Designing a nanobody against a YlbF family regulator

The target is a YlbF family regulator from Bacillota, possibly a single domain of the protein: MESFEVKVEKQLQVIYRKLEQTGLKERIQLAKEELNKDDVAFSLINQYNQLSQNPYDKAFQKVRLELFANPTFARYQTLLNEESALILEINHRLSKLTKKGNCHENH

The binder is a nanobody (VHH) of 115 residues, which starts as: QVQLQESGGGLVQPGGSLRLSCAASGSLDDVFAMGWYRQPPGKQREWVATINQSGIKNYADSVKGRFAISRDNAKNTVYLQMNDLKPEDTAVYYCNAGFIFNQSWGQGTQVTVSS

The predicted pose of the binder on its target:
Amino acid sequence: MESFEVKVEKQLQVIYRKLEQTGLKERIQLAKEELNKDDVAFSLINQYNQLSQNPYDKAFQKVRLELFANPTFARYQTLLNEESALILEINHRLSKLTKKGNCHENH
Amino acid sequence: QVQLQESGGGLVQPGGSLRLSCAASGSLDDVFAMGWYRQPPGKQREWVATINQSGIKNYADSVKGRFAISRDNAKNTVYLQMNDLKPEDTAVYYCNAGFIFNQSWGQGTQVTVSS
């Protein structure tokens, strides 16, 4: 019968291998570098920041829509969402092992 | 989070020059751009200039040709060179850094242009 510590280590190893295989951190860094070179995205980000104090203004809403439709910004945002979803799955798996381990691991 | 420290403000005569500095520290991974805003006496804060990590720069119309923004990426420091200063440039100048949804602000540095 595997101990709680062995079960946790096995799950962490699976997670680490998936993170390494996806290259998610590297893809996020590359997407950020492409975003920083995009003059159109930079102008939209600057306008967004100038107008964000008045979120119901039609000018702000137009800039927000254009920014989120910008391809390099959308790519970066998609990768950040992927990272957040993976972090939530990791926390869920660890939470389940901790609860199950507490029931089985009181040696 | 990002901490910002402004310096370089002061009292100067019309036509004079000042150079503001803003040093950034802390979690800089998500910072896309740094820049300057100013708040003139009795008025709302207004945008002055912004520079991104690639060196692309934008300026408000009121300062084009007189102010120059630059950055030293190795020091995570942004500079605002202010030339041909006018009484209308009198304000508290705030450094700004941020990603689109979260922004950090410095405490401000006073610039006064007066005889």

The site is almost entirely helical. It comprises the target's Lys32, Leu35, Asn36, Lys37, Asp39, Phe42, Ile45, Asn46, Tyr48, Asn49, Gln50, Ser52, Phe68, Phe73, Tyr76, Gln77 and Leu80, along with Gln53 in a loop. Numbering runs sequentially along each chain and follows no antibody scheme.

Every structure and effect described here is a prediction, and none rests on a binding measurement. Each step edits the parent sequence, meaning the best design so far, and is compared with it. At the outset, the nanobody has no reliably predicted position on the target.

Step 1 makes the edit F32L in the binder's CDR1, and the calculation disfavors it. An aromatic ring gives way to a smaller aliphatic side chain, but neither version docks convincingly, so there are no contacts to explain the difference. The parent sequence stays.

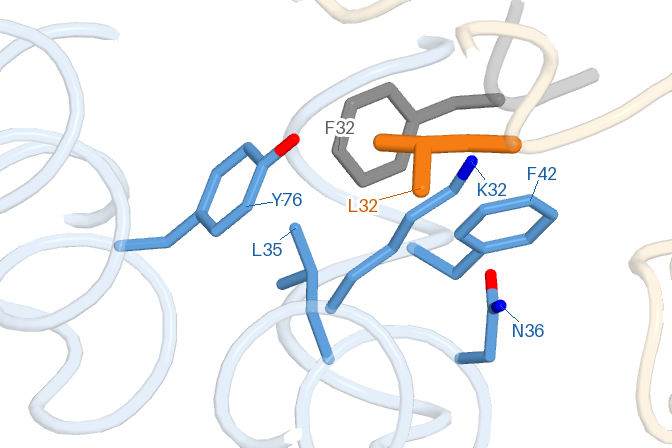
F32L is shown near the target's Lys32, Leu35, Asn36, Phe42 and Tyr76, with the old side chain in gray, the new one in orange and target residues in blue. The close-ups each come from a single predicted structure, whose polar contacts are dashed; only those that persist from model to model count as bonds in the text.

Step 2, N52G in CDR2, is disfavored as well. Glycine removes an amide side chain and loosens the backbone. With the placement uncertain before and after, no particular interaction can be blamed, and the edit is dropped.

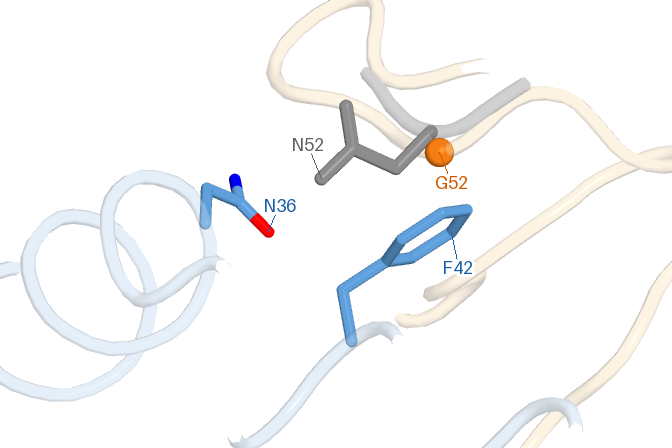
N52G is shown with the target's Asn36 and Phe42.

Step 3 tries I56R, also in CDR2, and the calculation favors it. The nanobody now takes up a defined position. Its Arg56 forms a salt bridge with the target's Asp39, hydrogen bonds to the backbone of Lys37, and lies against Lys37, Asp39 and Phe42. Arginine offers a long stalk for packing and a charged tip that donates hydrogen bonds, whereas isoleucine can only pack. That pairing probably fixes the loop in place. I56R enters the parent sequence.

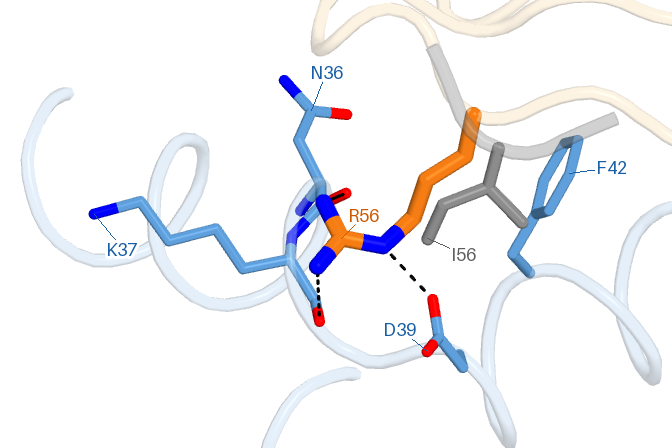
I56R appears beside the target's Asn36, Lys37, Asp39 and Phe42.

In step 4, the CDR3 edit I100A is strongly disfavored. The binder's Ile100 rests on a hydrophobic patch formed by the target's Ile45, Tyr48 and Phe73, and with alanine the complex is no longer reliably modelled. A lone methyl group is presumably too small to cover this patch. Isoleucine is retained.

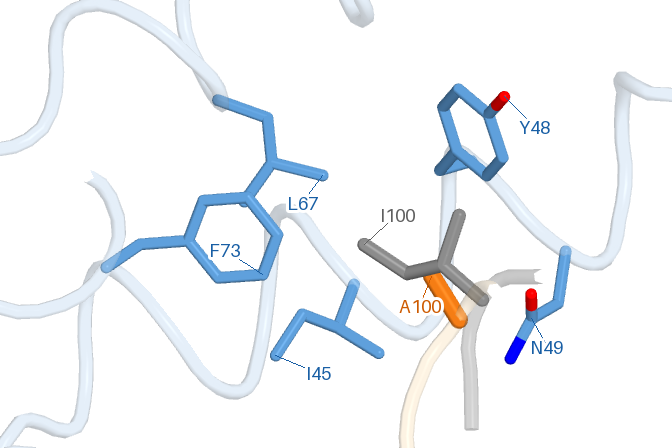
I100A is drawn among the target's Ile45, Tyr48, Asn49, Leu67 and Phe73.

Step 5 introduces S54D in CDR2, which the calculation disfavors by a wide margin. The binder's Ser54 touches the target's Asn36 and hydrogen bonds to its backbone; with aspartate, the docking becomes uncertain. A likely reason is that a negative charge is costly to place against backbone carbonyl oxygens, even with the target's Lys37 nearby. The edit is discarded.

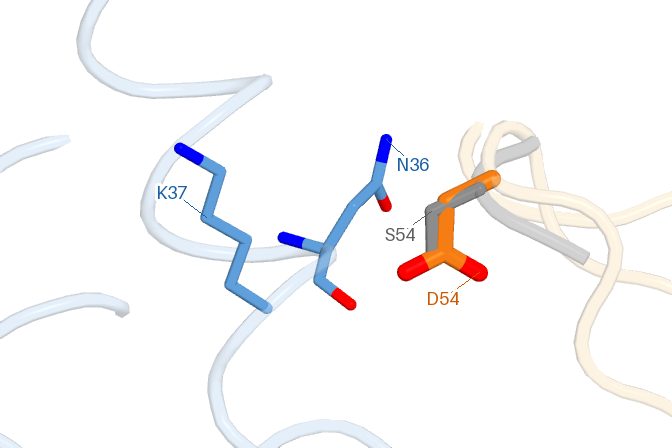
S54D is shown next to the target's Asn36 and Lys37.

Step 6 combines F32L with Q53N in CDR2, and the pair is heavily disfavored. In the parent sequence, the binder's Phe32 sits against the target's Leu35 and Asn36, while its Gln53 only grazes Asn36. Shortening both side chains leaves no dependable binding geometry. The loss cannot be assigned to either edit, and neither is kept.

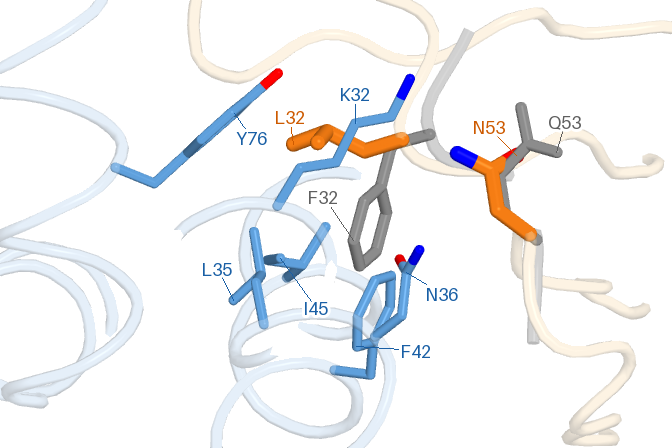
F32L and Q53N are shown with the target's Lys32, Leu35, Asn36, Phe42, Ile45 and Tyr76.

Step 7 pairs N52G with I100Q and is also strongly disfavored. The binder's Asn52 had hydrogen bonded to the backbone of the target's Asn36 and leaned on Phe42, and its Ile100 had covered Ile45, Tyr48 and Phe73. The variant has no clear docking. Either removing the amide or putting a polar group on the hydrophobic patch could be responsible. The parent sequence is unchanged.

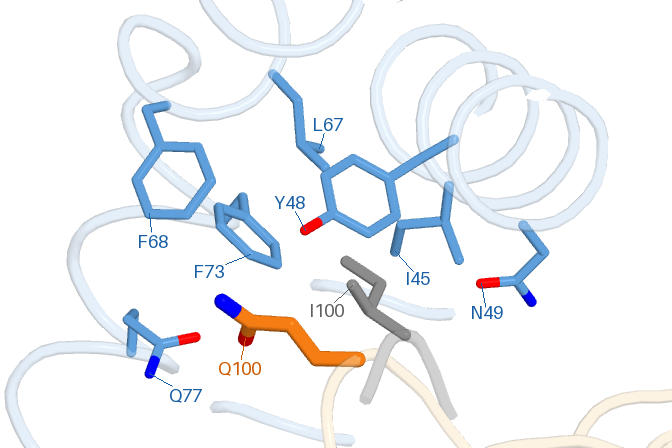
I100Q is drawn with the target's Ile45, Tyr48, Asn49, Leu67, Phe68, Phe73 and Gln77.

Step 8 is F99Y in CDR3, and the calculation disfavors it. The binder's Phe99 packs against the target's Phe73 and Tyr76, but tyrosine leaves these rings and merely brushes Asn49. Its neighbors shift too: the binder's Ile100 trades Ile45 and Tyr48 for Tyr76, its Phe101 settles on Phe68, and its Phe32 loses Asn36. The added hydroxyl may fit poorly among the aromatic rings and so displace the loop. Phenylalanine stays.

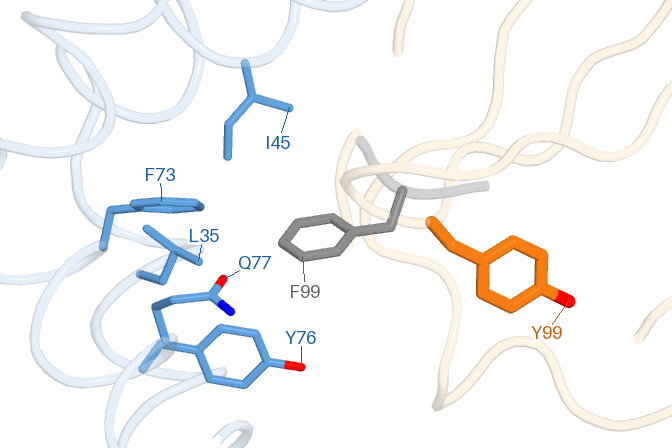
F99Y is shown among the target's Leu35, Ile45, Phe73, Tyr76 and Gln77.

Step 9 joins F32L to F101G in CDR3, a combination the calculation favors. The binder's Leu32 keeps the contact with the target's Leu35 and reaches Tyr76 in place of Asn36. Phe101 had only skimmed the target's Tyr48 and Phe68, and Gly101 is similarly distant from Tyr48 and Asn49. Elsewhere, the binder's Ile100 gains Phe68, and its framework Trp47 gains a hydrogen bond to Asn46.

Removing a bulky, little-used ring may let CDR3 settle more closely. However, F101G is never tested alone, and F32L was disfavored in other backgrounds, so the credit belongs to the pair. Both edits pass into the parent sequence.

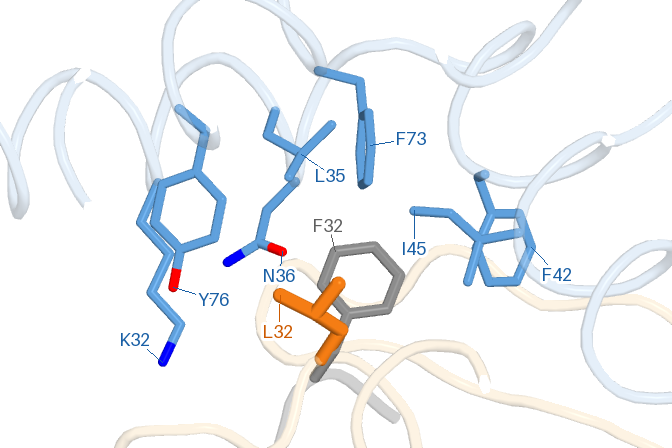
F32L appears with the target's Lys32, Leu35, Asn36, Phe42, Ile45, Phe73 and Tyr76.

In step 10, Q103V in CDR3 is strongly disfavored. The binder's Gln103 lies against the target's Asn49, which valine scarcely reaches. A long polar side chain probably suits this amide better than a short, branched hydrophobic one, although the lost contact is modest for so large an effect. Glutamine is kept.

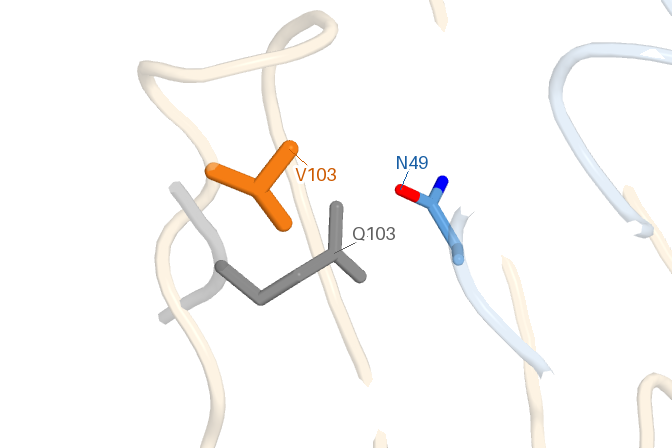
Q103V is shown beside the target's Asn49.

Step 11, S54I, is neither favored nor disfavored. The binder's Ile54 gives up serine's hydrogen bond to the backbone of the target's Asn36 but packs on both Asn36 and Lys37, while the binder's Arg56 loses its packing on Lys37. The exchanges seem to cancel. Since this position tolerates isoleucine, the trouble with aspartate was more likely its charge than its size or the missing hydroxyl. The parent sequence keeps serine.

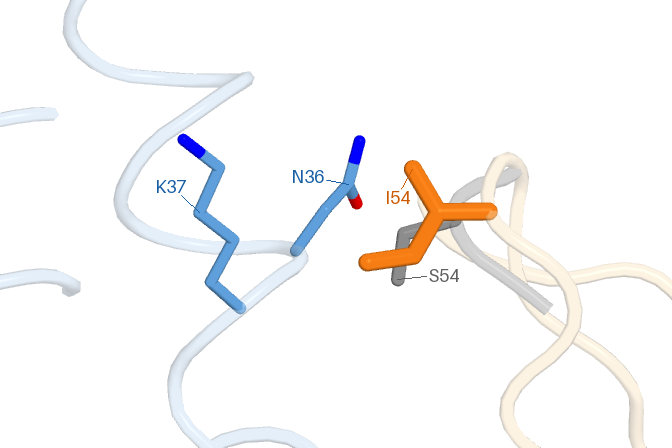
S54I is drawn with the target's Asn36 and Lys37.

Step 12 tests I100V, and the calculation is essentially indifferent. The binder's Val100 still covers the target's Ile45, Tyr48, Leu67 and Phe73, losing only Phe68. Set beside the alanine result, this suggests that the patch needs a branched hydrophobic side chain but can spare one carbon. With nothing gained, isoleucine remains.

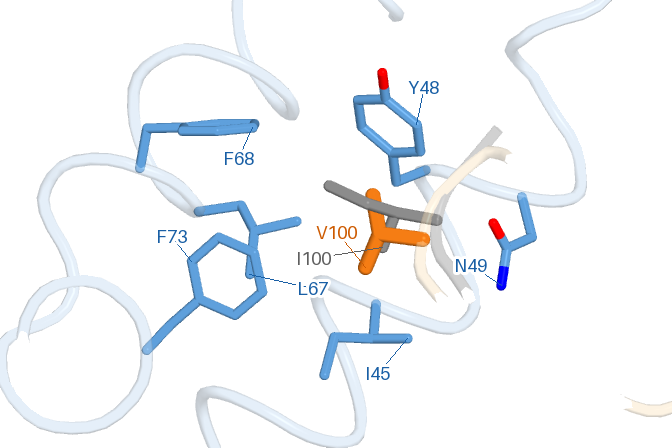
I100V is shown among the target's Ile45, Tyr48, Asn49, Leu67, Phe68 and Phe73.

Step 13 makes L32T, which is sharply disfavored. The binder's Leu32 contacts the target's Leu35 and Tyr76, whereas threonine touches only the target's Lys32. The binder's Phe99 picks up Leu35, but its Trp47 loses both its packing and its hydrogen bond with Asn46. Threonine is probably too short and polar for a place that leucine or phenylalanine can fill. Leucine stays.

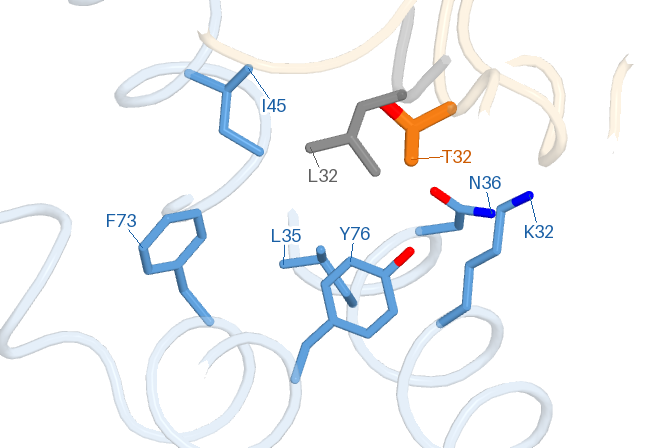
L32T appears near the target's Lys32, Leu35, Asn36, Ile45, Phe73 and Tyr76.

The calculation strongly disfavors step 14, T50R in CDR2. The binder's Thr50 fits against the target's Phe42 and Asn46 and hydrogen bonds to the latter. With arginine, no trustworthy complex emerges. The residue that helped at position 56 is likely too large here, where a compact side chain lies close to the helix. The edit is not kept.

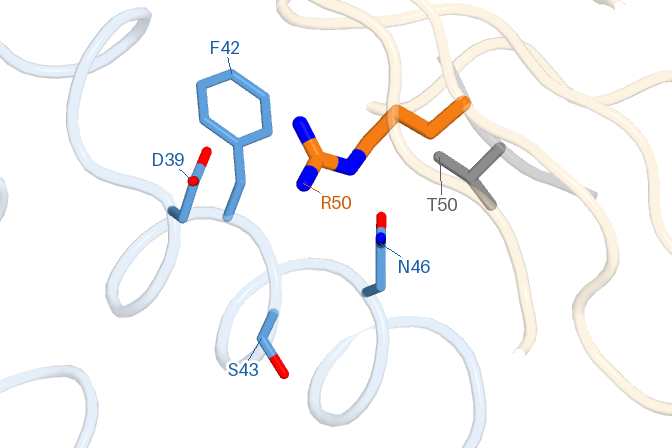
T50R is shown with the target's Asp39, Phe42, Ser43 and Asn46.

Step 15, D29S in CDR1, is disfavored by a large margin. Both residues hydrogen bond through their backbone to the target's Lys32, so the local contact does not explain the result. Farther away, the binder's Ser54 loses its hydrogen bond to Asn36, its Thr50 loses Phe42 and its Trp47 loses Gln50, although its Ala33 gains Phe42 and its Tyr37 bonds to Asn49. Aspartate may shape the loop or attract the nearby lysine, but both ideas are conjecture. It stays in the parent sequence.

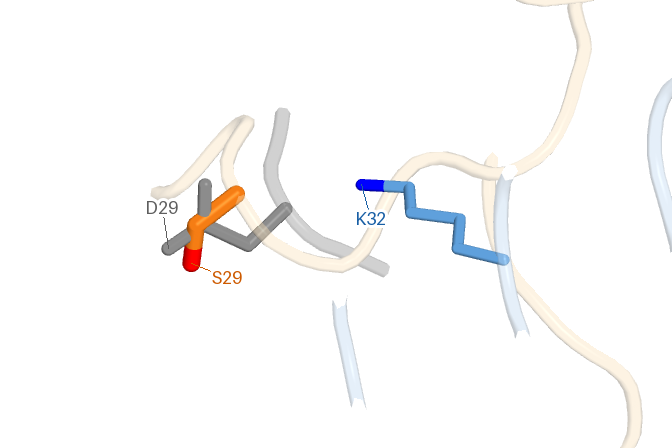
D29S is drawn beside the target's Lys32.

Step 16 applies N52G alone to the current parent sequence, and it is strongly disfavored. The binder's Asn52 bonds to the backbone of the target's Asn36 and rests on Phe42; without it, the docking is no longer dependable. This agrees with steps 2 and 7, and suggests that the side chain anchors CDR2, shapes it, or both. Asparagine is retained.

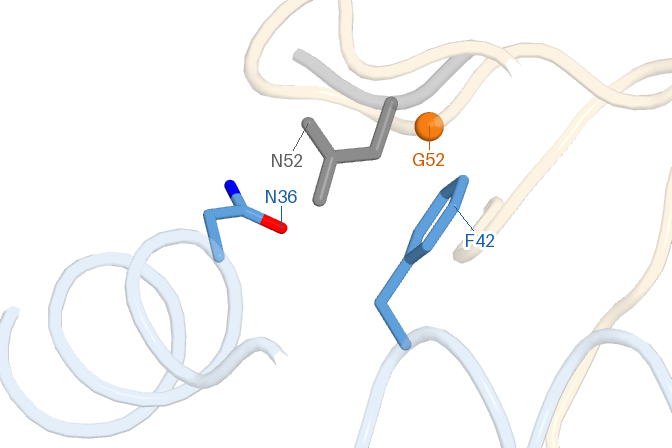
N52G is shown near the target's Asn36 and Phe42.

Step 17 brings T50Y and R56Y together, and the calculation weighs heavily against them. The binder gives up Thr50, with its hydrogen bond to the target's Asn46, and Arg56, with its salt bridge to Asp39 and its bond to the Lys37 backbone. No settled complex remains. Crowding at position 50 would fit the T50R result, and tyrosine cannot replace arginine's charge, but the effects cannot be separated. Both edits are dropped.

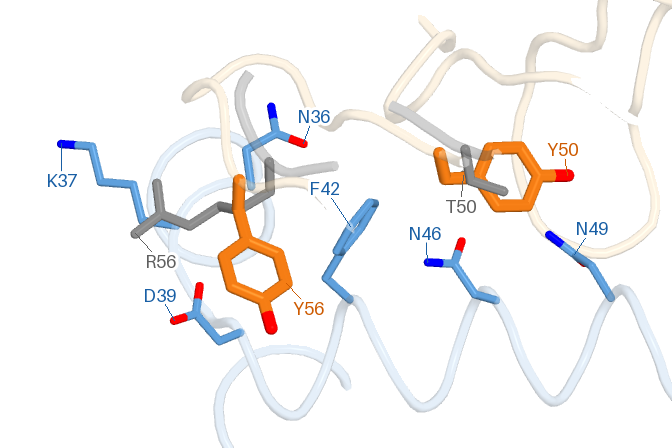
R56Y and T50Y appear with the target's Asn36, Lys37, Asp39, Phe42, Asn46 and Asn49.

Step 18 places G98Q in CDR3, and the calculation favors it. The binder's Gly98 has no persistent contact with the target, whereas glutamine packs along Tyr48 and Asn49 and hydrogen bonds to Asn49. The binder's Tyr37 also gains a bond to Asn49, and its Leu32 moves from Leu35 to Ile45 and Phe73. In exchange, its Ile100 loses Ile45 and its Trp47 loses the bond to Asn46. Glutamine appears to fill unused space and give the target's amide a matching partner. The edit joins the parent sequence.

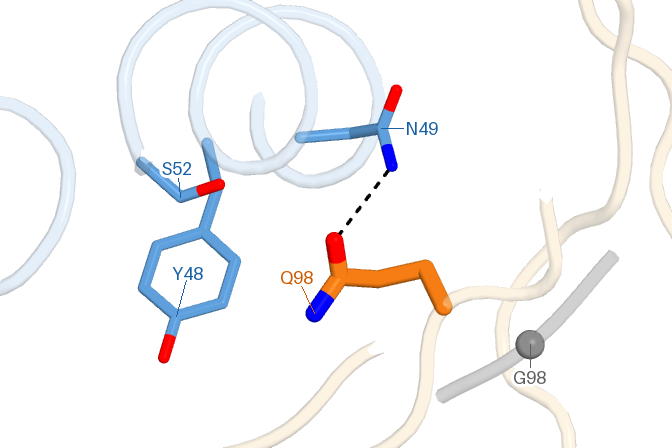
G98Q is shown with the target's Tyr48, Asn49 and Ser52.

The best design overall carries I56R, F32L, F101G and G98Q: QVQLQESGGGLVQPGGSLRLSCAASGSLDDVLAMGWYRQPPGKQREWVATINQSGRKNYADSVKGRFAISRDNAKNTVYLQMNDLKPEDTAVYYCNAQFIGNQSWGQGTQVTVSS

The calculation favors it greatly over the starting design, and its interface is predicted with confidence.

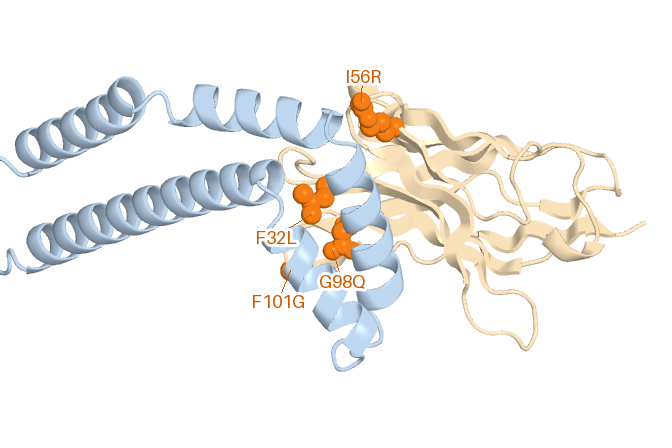
The whole final complex is shown with the target in pale blue, the binder in pale orange and the side chains that differ from the start as orange spheres.

The predictions favor a binder that satisfies three neighboring parts of this target. Around the target's Asn36, Lys37, Asp39, Phe42 and Asn46, they favor hydrogen bond donors in CDR2: a positively charged Arg56 for Asp39, Asn52 for the Asn36 backbone, and a compact Thr50 for Asn46. The binder's position 54 accepts serine or isoleucine.

On the hydrophobic surface around the target's Ile45, Phe68 and Phe73, they favor nonpolar side chains of adequate size: isoleucine or valine at binder position 100, phenylalanine over tyrosine at 99, and leucine at 32 in company with Gly101. Around the target's Asn49, they favor neutral polar groups, with the binder's Gln98 and Gln103 joined by Tyr37 and Asn96. In the final model, Gln103 hydrogen bonds to the Asn49 backbone and to Ser52.

On these predictions, the things to avoid in the binder are bulk at 50, glycine at 52, a negative charge at 54, very small or polar residues at 32 and 100, and valine at 103. Asp29 is also best kept, although its contacts do not reveal why.